The target is an ABM domain-containing protein, with this sequence: MAFAVVAQYQCAPADADTVRDALRKMRELVPSEPANLAYEAHEVVDRPGAFVLYECYTDRAGFEAHKVTDHFAELIRGTVFPLLKERTITMAETL

The starting binder is a nanobody, numbered sequentially rather than by an antibody scheme: QVQLQESGGGLVQPGSSLRLSCAASGFTSNDPFSAWVRQAPGKGPEWVSSILGEGSQIWYATSVKGRFSISRDNPSKTLYLQMNSLRPEDSAVYYCAREQKLSPGGSRFYRGQGTQVTVSS

Modelled complex:
Amino acid sequence: MAFAVVAQYQCAPADADTVRDALRKMRELVPSEPANLAYEAHEVVDRPGAFVLYECYTDRAGFEAHKVTDHFAELIRGTVFPLLKERTITMAETL
Amino acid sequence: QVQLQESGGGLVQPGSSLRLSCAASGFTSNDPFSAWVRQAPGKGPEWVSSILGEGSQIWYATSVKGRFSISRDNPSKTLYLQMNSLRPEDSAVYYCAREQKLSPGGSRFYRGQGTQVTVSS
């Protein structure tokens, strides 16, 4: 079984370009993580500032390792999180 | 009801220090993410520093590392930013942002009204 993460982010529409650029950079960097199996970012249709991420790791330890990378600290904690209004994360095991 | 209020900004000369405060009310946990973000006129928001509620993880933007220090006082729910060796490029409105956890997987984030910092000869 693999470890799946679905994240939902909501920022103000005015901040969407900044969040999008940060997520595009994450897409380029996360595949270098040994435990990452997927990292897919999406803009929600007809909801400006809303994003959905699907992530998959070999196990939960892989997701914990993702959260302490330098790129997570800079792009997610440093750029995305301060611009969010809301964040939801769902963790699941793959079938 | 969550409220955030920044204070401590002002007009200072290069090389000066300022200490910003962010008073928070309505938060029920001592383990939320908090951050300082700044915005200069005509520019997008720029992240400055972040801290986790227990204080064990702290991050700084490269442009301020070594000059700024983030801290928080959990009993008073106050976030601080000590800014030393201020430069003209540090001039901006400084906002605090703070996470409120609603459930194990859900959060809301709040941002205050900001405090102006102007560094000028």

Every structure described here, and every gain, loss or lack of effect, is computed rather than measured.

## Mutant 1: F33Y, A97F and F109K

With F33Y, A97F and F109K in the starting nanobody, predicted affinity decreases sharply. No reliable bound arrangement emerges, so only the old contacts offer clues. Binder F33 lies against target R77 and F81, binder A97 grazes target P82, and binder F109 nestles among target F81, L84 and R87. A charged lysine plausibly suits that last site poorly, although the three changes cannot be separated. The starting design remains the parent, the best design so far, on which the next mutant is built.

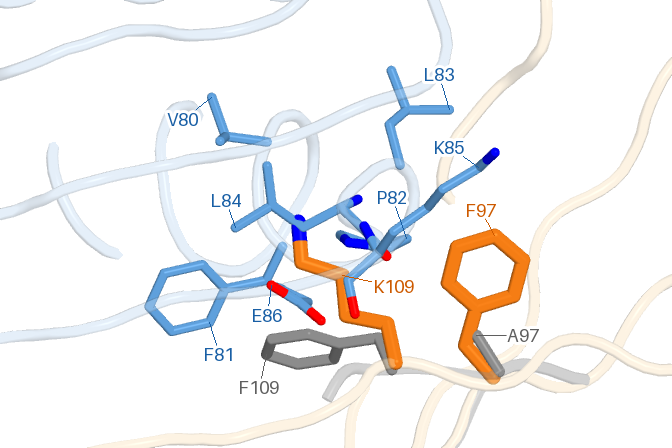
F109K and A97F are overlaid on the parent's pose near target residues V80 to E86, with old side chains gray, new ones orange and target residues blue. The close-ups each come from a single predicted structure, whose polar contacts are dashed; the text goes by what most predictions agree on, which may be fewer bonds.

## Mutant 2: G106R

The CDR3 change G106R makes predicted binding stronger. Glycine only brushes target R87 and T88, whereas arginine reaches target E86 and forms a salt bridge. The gain probably comes from giving this position a side chain that can engage the acidic group. This mutant becomes the parent.

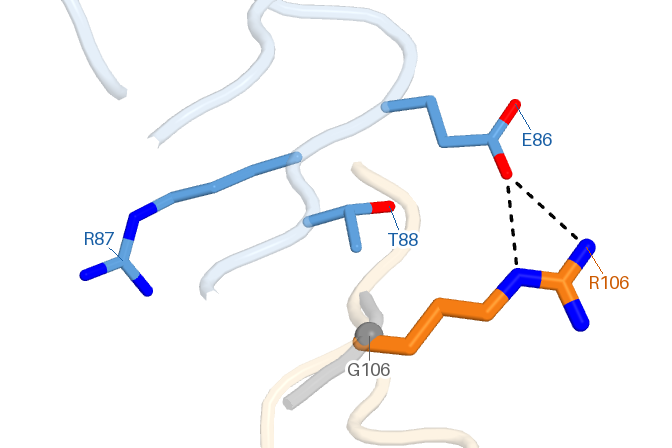
G106R is shown with target E86, R87 and T88.

## Mutant 3: S107D and R108Q

Combining S107D and R108Q gives a mutant that ranks worse. Aspartate keeps the serine's backbone hydrogen bond to target R87 and adds a salt bridge to it, but glutamine loses most of the arginine's packing against target E86. Either change could be responsible, and neither is kept. An added salt bridge does not guarantee a better design.

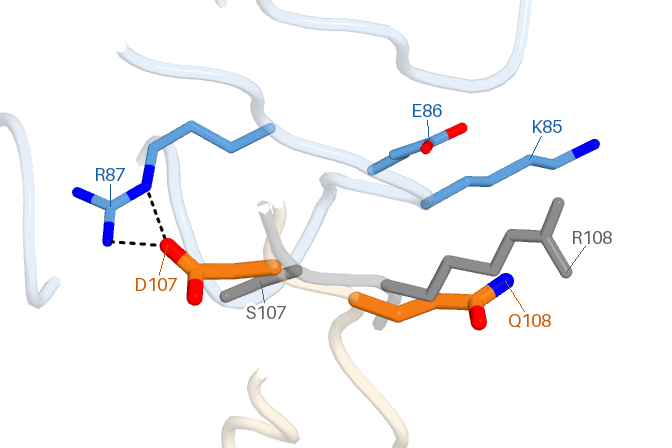
S107D and R108Q appear beside target K85, E86 and R87.

## Mutant 4: S107K

With S107K alone, the modelled interaction gets weaker. The backbone hydrogen bond to target R87 survives, but lysine now lays its positive charge close to that arginine. Repulsion may contribute to the loss, which occurs even though binder E99 gains a salt bridge to target R87. The parent keeps its serine.

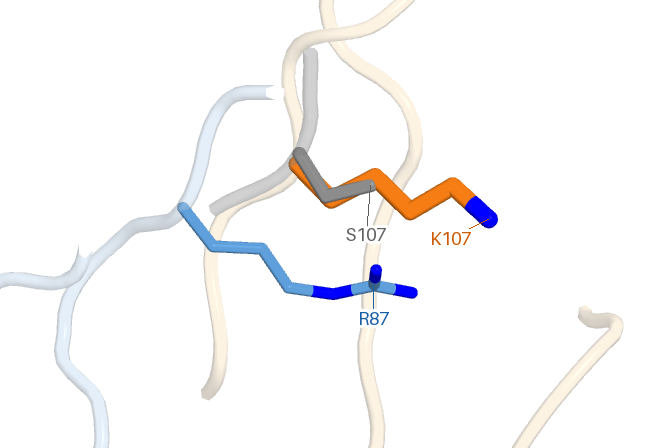
S107K is drawn next to target R87.

## Mutant 5: F33Y

F33Y, in CDR1, leaves predicted affinity about the same. Phenylalanine rests against target R77, F81 and P82. Tyrosine keeps the F81 contact and hydrogen bonds to the R77 backbone, but neither it nor binder A97 now packs against target P82. These differences seem to cancel, so the parent stays. The result also suggests that F33Y is not the main problem in mutant 1.

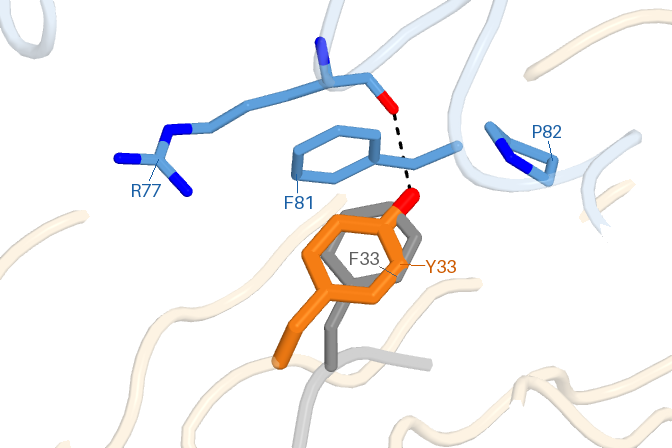
F33Y is shown among target R77, F81 and P82.

## Mutant 6: F33W, R108K and F109E

The mutant carrying F33W, R108K and F109E is expected to be a much weaker binder. Glutamate gives up the phenylalanine's extensive packing and its backbone hydrogen bond to target K85, and only skims target R77 and F81. Lysine loses the contact with target E86, while tryptophan leaves target F81 and P82 to sit against K67 and R77. Putting a charge in place of the ring at binder position 109 is a likely cause, though it is not isolated. All three changes are dropped.

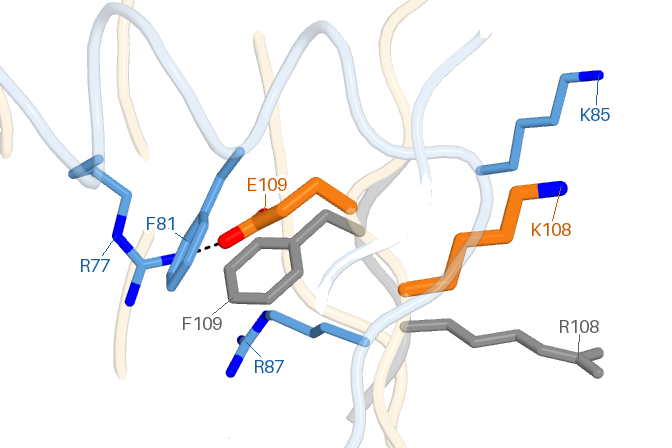
F109E and R108K are shown with target R77, F81, K85 and R87, with the parent overlaid on the mutant's pose.

## Mutant 7: A35L and S107D

Predicted binding is weaker when A35L accompanies S107D. Leucine touches target P82, as alanine does, and aspartate again forms a salt bridge with target R87. Binder E99 also pairs with that arginine, but binder K101 brings a like charge near it. Binder P45 and A97 lose their contacts with target L83 and P82, respectively, perhaps because the larger leucine shifts the fit. The parent is retained.

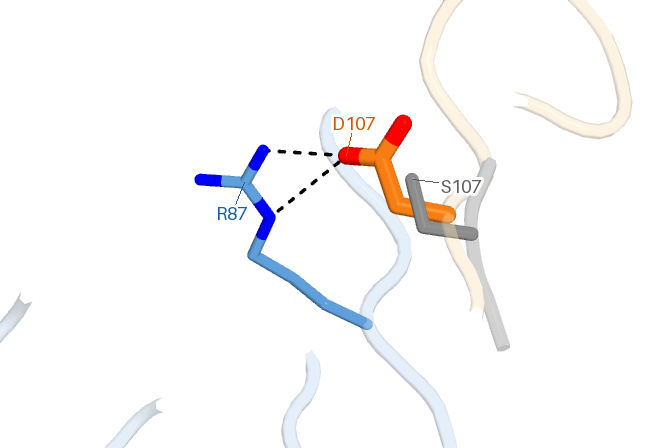
S107D is pictured with target R87.

## Mutant 8: F33L, S56G and G105Y

Predicted affinity increases with F33L, S56G and G105Y. Tyrosine preserves the backbone hydrogen bond from binder position 105 to target I89 and adds packing against the nonpolar I89 and M91. Leucine at binder position 33 retains only the contact with target F81, and position 56 has no lasting contact before or after. The new ring is the most plausible source of the gain, although it is not tested alone. All three changes pass into the new parent.

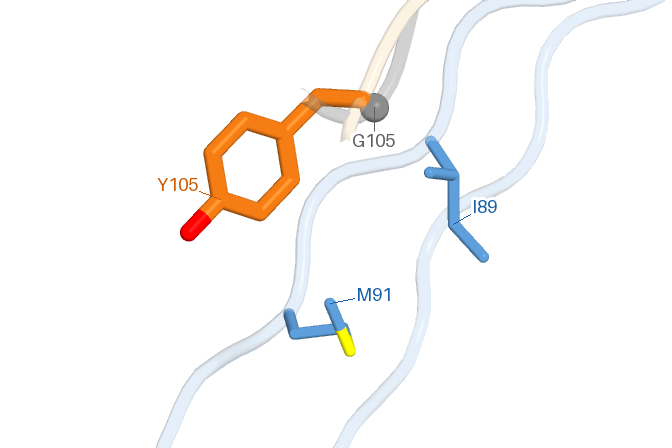
G105Y is shown alongside target I89 and M91.

## Mutant 9: N30D and Q57E

N30D and Q57E together rank about level with the parent. Neither position, in CDR1 and CDR2 respectively, holds a contact with the target in either form. The added negative charges probably sit too far away to matter, and they are not carried forward.

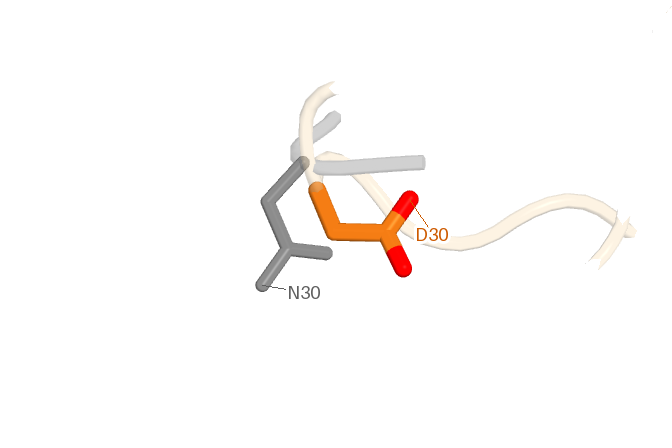
N30D is shown with no target residue near enough to draw.

## Mutant 10: S107E and R108Y

The pair S107E and R108Y weakens the modelled interaction. Glutamate keeps the backbone hydrogen bond to target R87 and adds a salt bridge, while tyrosine leans on target E86 as arginine does. These contacts do not explain the loss. Still, every mutant with a charge of either sign at binder position 107 ranks worse, which suggests that the small, neutral serine fits best. The parent stands.

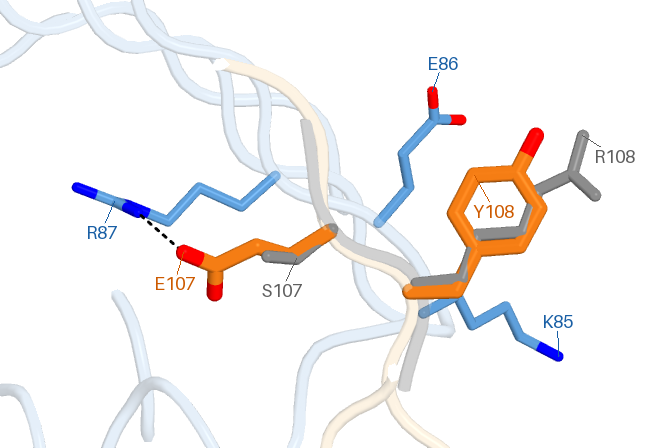
S107E and R108Y are drawn with target K85, E86 and R87.

## Mutant 11: I58K

After I58K, predicted binding is essentially unchanged. Neither isoleucine nor lysine engages the target from this CDR2 position, which probably explains why such different side chains are tolerated. The change is not adopted.

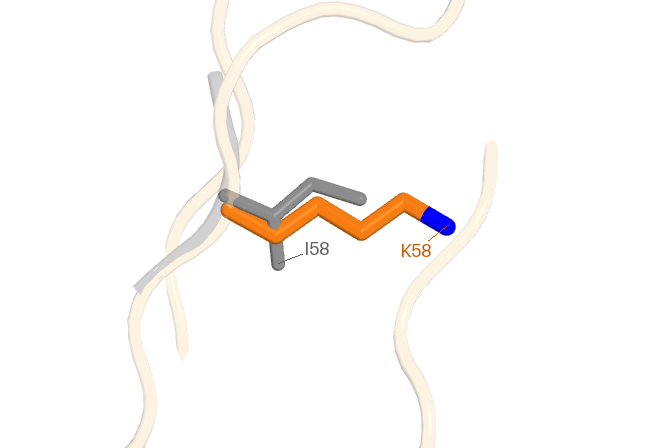
I58K appears without target residues, as none lies close by.

## Mutant 12: S50L, Y105F and R108Y

A mutant with S50L, Y105F and R108Y ranks worse. Phenylalanine preserves the contacts with target I89 and M91, and the new tyrosine still meets target E86. More is altered around binder position 50, where leucine settles against target R77. Binder W59 loses its own contact with that arginine, and binder W47 loses a hydrogen bond to the backbone of target G78. This rearrangement may be costly, but R108Y is shared with mutant 10 and could also contribute. None of the changes is kept.

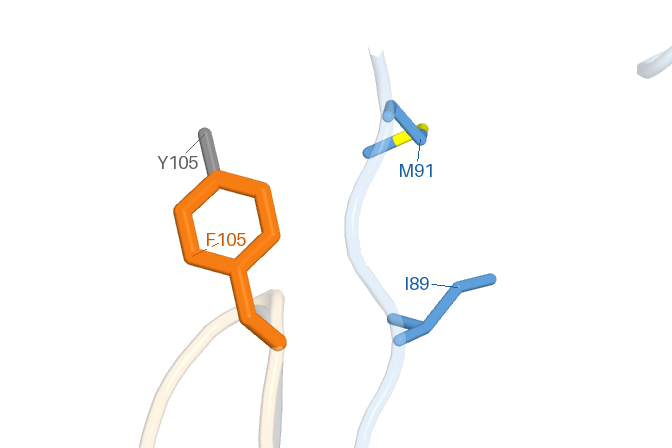
Y105F is shown against target I89 and M91.

## Mutant 13: Q100E

Q100E makes no appreciable difference to predicted affinity. Although the position belongs to CDR3, neither glutamine nor glutamate makes a persistent target contact, so the new charge apparently has no partner across the interface. The parent keeps Q100.

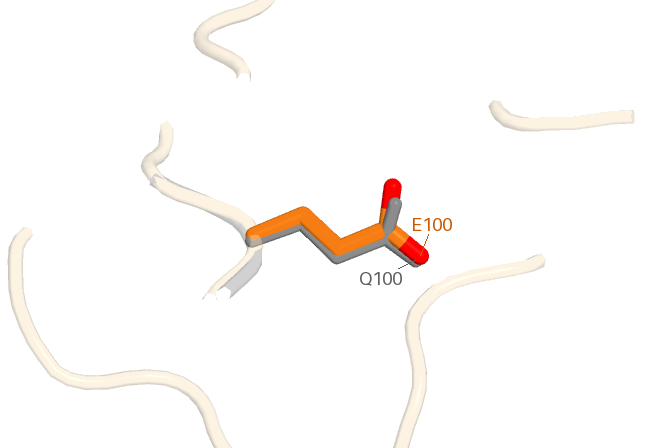
Q100E is pictured with no target residue in drawing range.

## Mutant 14: S50A

The S50A mutant is expected to be a weaker binder. Serine lightly touches target R77, G78 and P82, and alanine has no regular contact with the target. Binder W47 gains packing against target E74 but loses its hydrogen bond to the G78 backbone. Removing the hydroxyl may leave this part of the interface less well filled. The change is discarded.

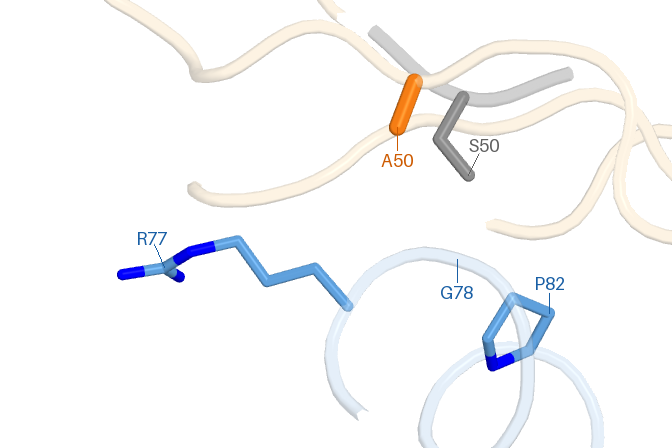
S50A is shown near target R77, G78 and P82.

## Mutant 15: S50I and F109R

With S50I and F109R, predicted binding is far weaker. The complex cannot be modelled with confidence, so the new contacts are unknown. As in mutants 1 and 6, a charged residue replaces the ring that sits against target F81 and L84. That pattern points to F109R without clearing S50I, and the parent is unchanged.

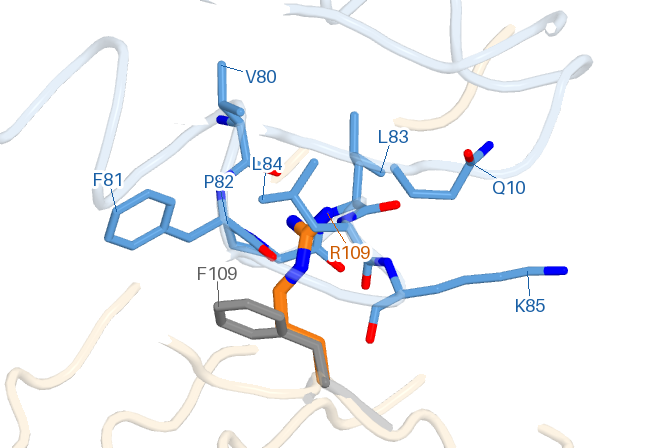
F109R is overlaid on the parent's pose beside target Q10 and V80 to K85.

## Mutant 16: F109L

F109L alone causes a large decrease in predicted affinity. Leucine keeps the backbone hydrogen bond to target K85 and still contacts target F81, L84 and R87, so the contacts hardly account for the size of the loss. Hydrophobicity alone seems insufficient here, and the site probably needs the volume and flat shape of the aromatic ring. The parent keeps F109.

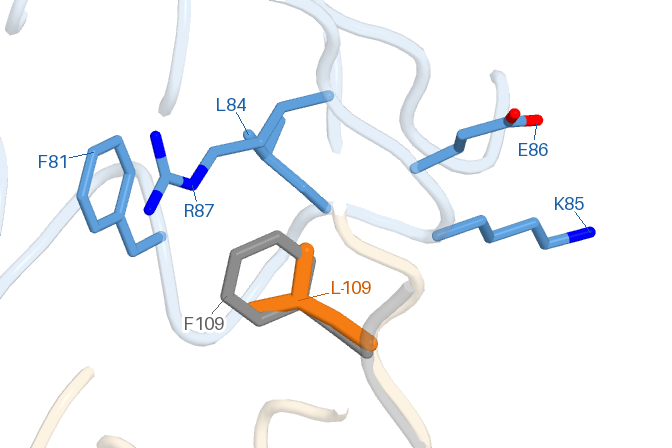
F109L is drawn among target F81, L84, K85, E86 and R87.

## Mutant 17: S50G

The modelled interaction gets weaker with S50G. Glycine loses the serine's light contacts with target R77, G78 and P82, and a salt bridge gained between binder E99 and target R87 does not rescue the mutant. As with alanine, shrinking this side chain may leave a gap beside the target helix. The change is not kept.

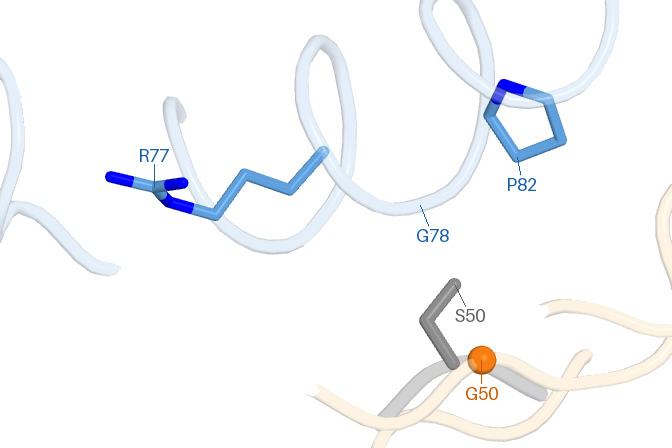
S50G appears with target R77, G78 and P82.

## Mutant 18: S50F and R106Y

Together, S50F and R106Y make predicted binding stronger. Phenylalanine lies across target A73, R77 and G78, on a helix that serine only grazes. Tyrosine replaces the salt bridge to target E86 with a hydrogen bond and packing. Binder P45, W47 and W59 gain contacts with target T18, E74 and D70, respectively.

As in mutant 12, binder W47 loses its hydrogen bond to target G78 and binder W59 leaves target R77, so those losses need not be decisive. Broader coverage of the helix may compensate, but neither change can be credited separately. Both are kept.

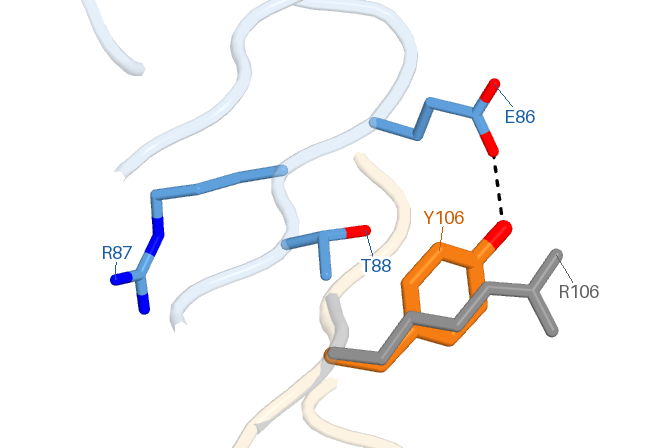
R106Y is shown with target E86, R87 and T88.

## The resulting design

Mutant 18 is the best design overall and is expected to be a much stronger binder than the starting nanobody. It carries F33L, S50F, S56G, G105Y and G106Y, and its sequence is: QVQLQESGGGLVQPGSSLRLSCAASGFTSNDPLSAWVRQAPGKGPEWVSFILGEGGQIWYATSVKGRFSISRDNPSKTLYLQMNSLRPEDSAVYYCAREQKLSPYYSRFYRGQGTQVTVSS

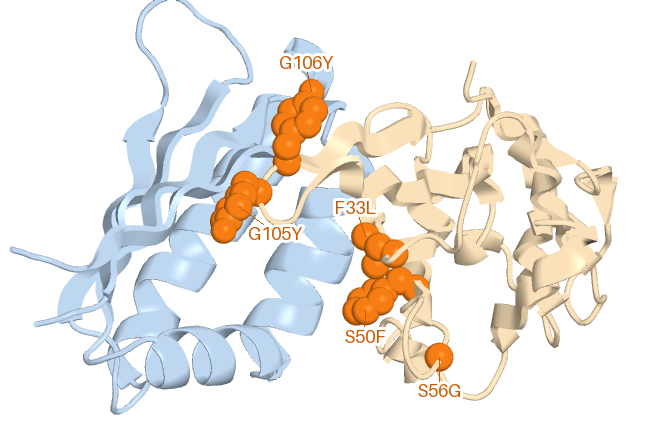
The whole final complex is shown with the target pale blue, the binder pale orange and the side chains that differ from the start as orange spheres.

## What this target wants from a binder

The predictions favor a CDR3 that runs along the target strand, with backbone hydrogen bonds from binder positions 105, 107 and 109 to target I89, R87 and K85, respectively. The clearest preference is for phenylalanine at 109, against target F81 and L84. The better designs also have serine at 107, an aromatic ring at 105 over target I89 and M91, and an arginine or tyrosine at 106 that engages target E86.

On the target's helical surface, the favored design supplies aromatic side chains at binder positions 47, 50 and 59, while binder L33, A35, V37 and A97 surround target P82 with small or medium nonpolar groups. The evidence for the rings at 50, 105 and 106 comes only from combined changes.

The predictions argue against leucine or a charge at binder position 109, a charge at 107, and anything smaller than serine at 50. Replacing binder R108 is also suspect, although it is never tested alone. Adding charges at binder positions 30, 57, 58 and 100, which do not engage the target, brings no predicted benefit.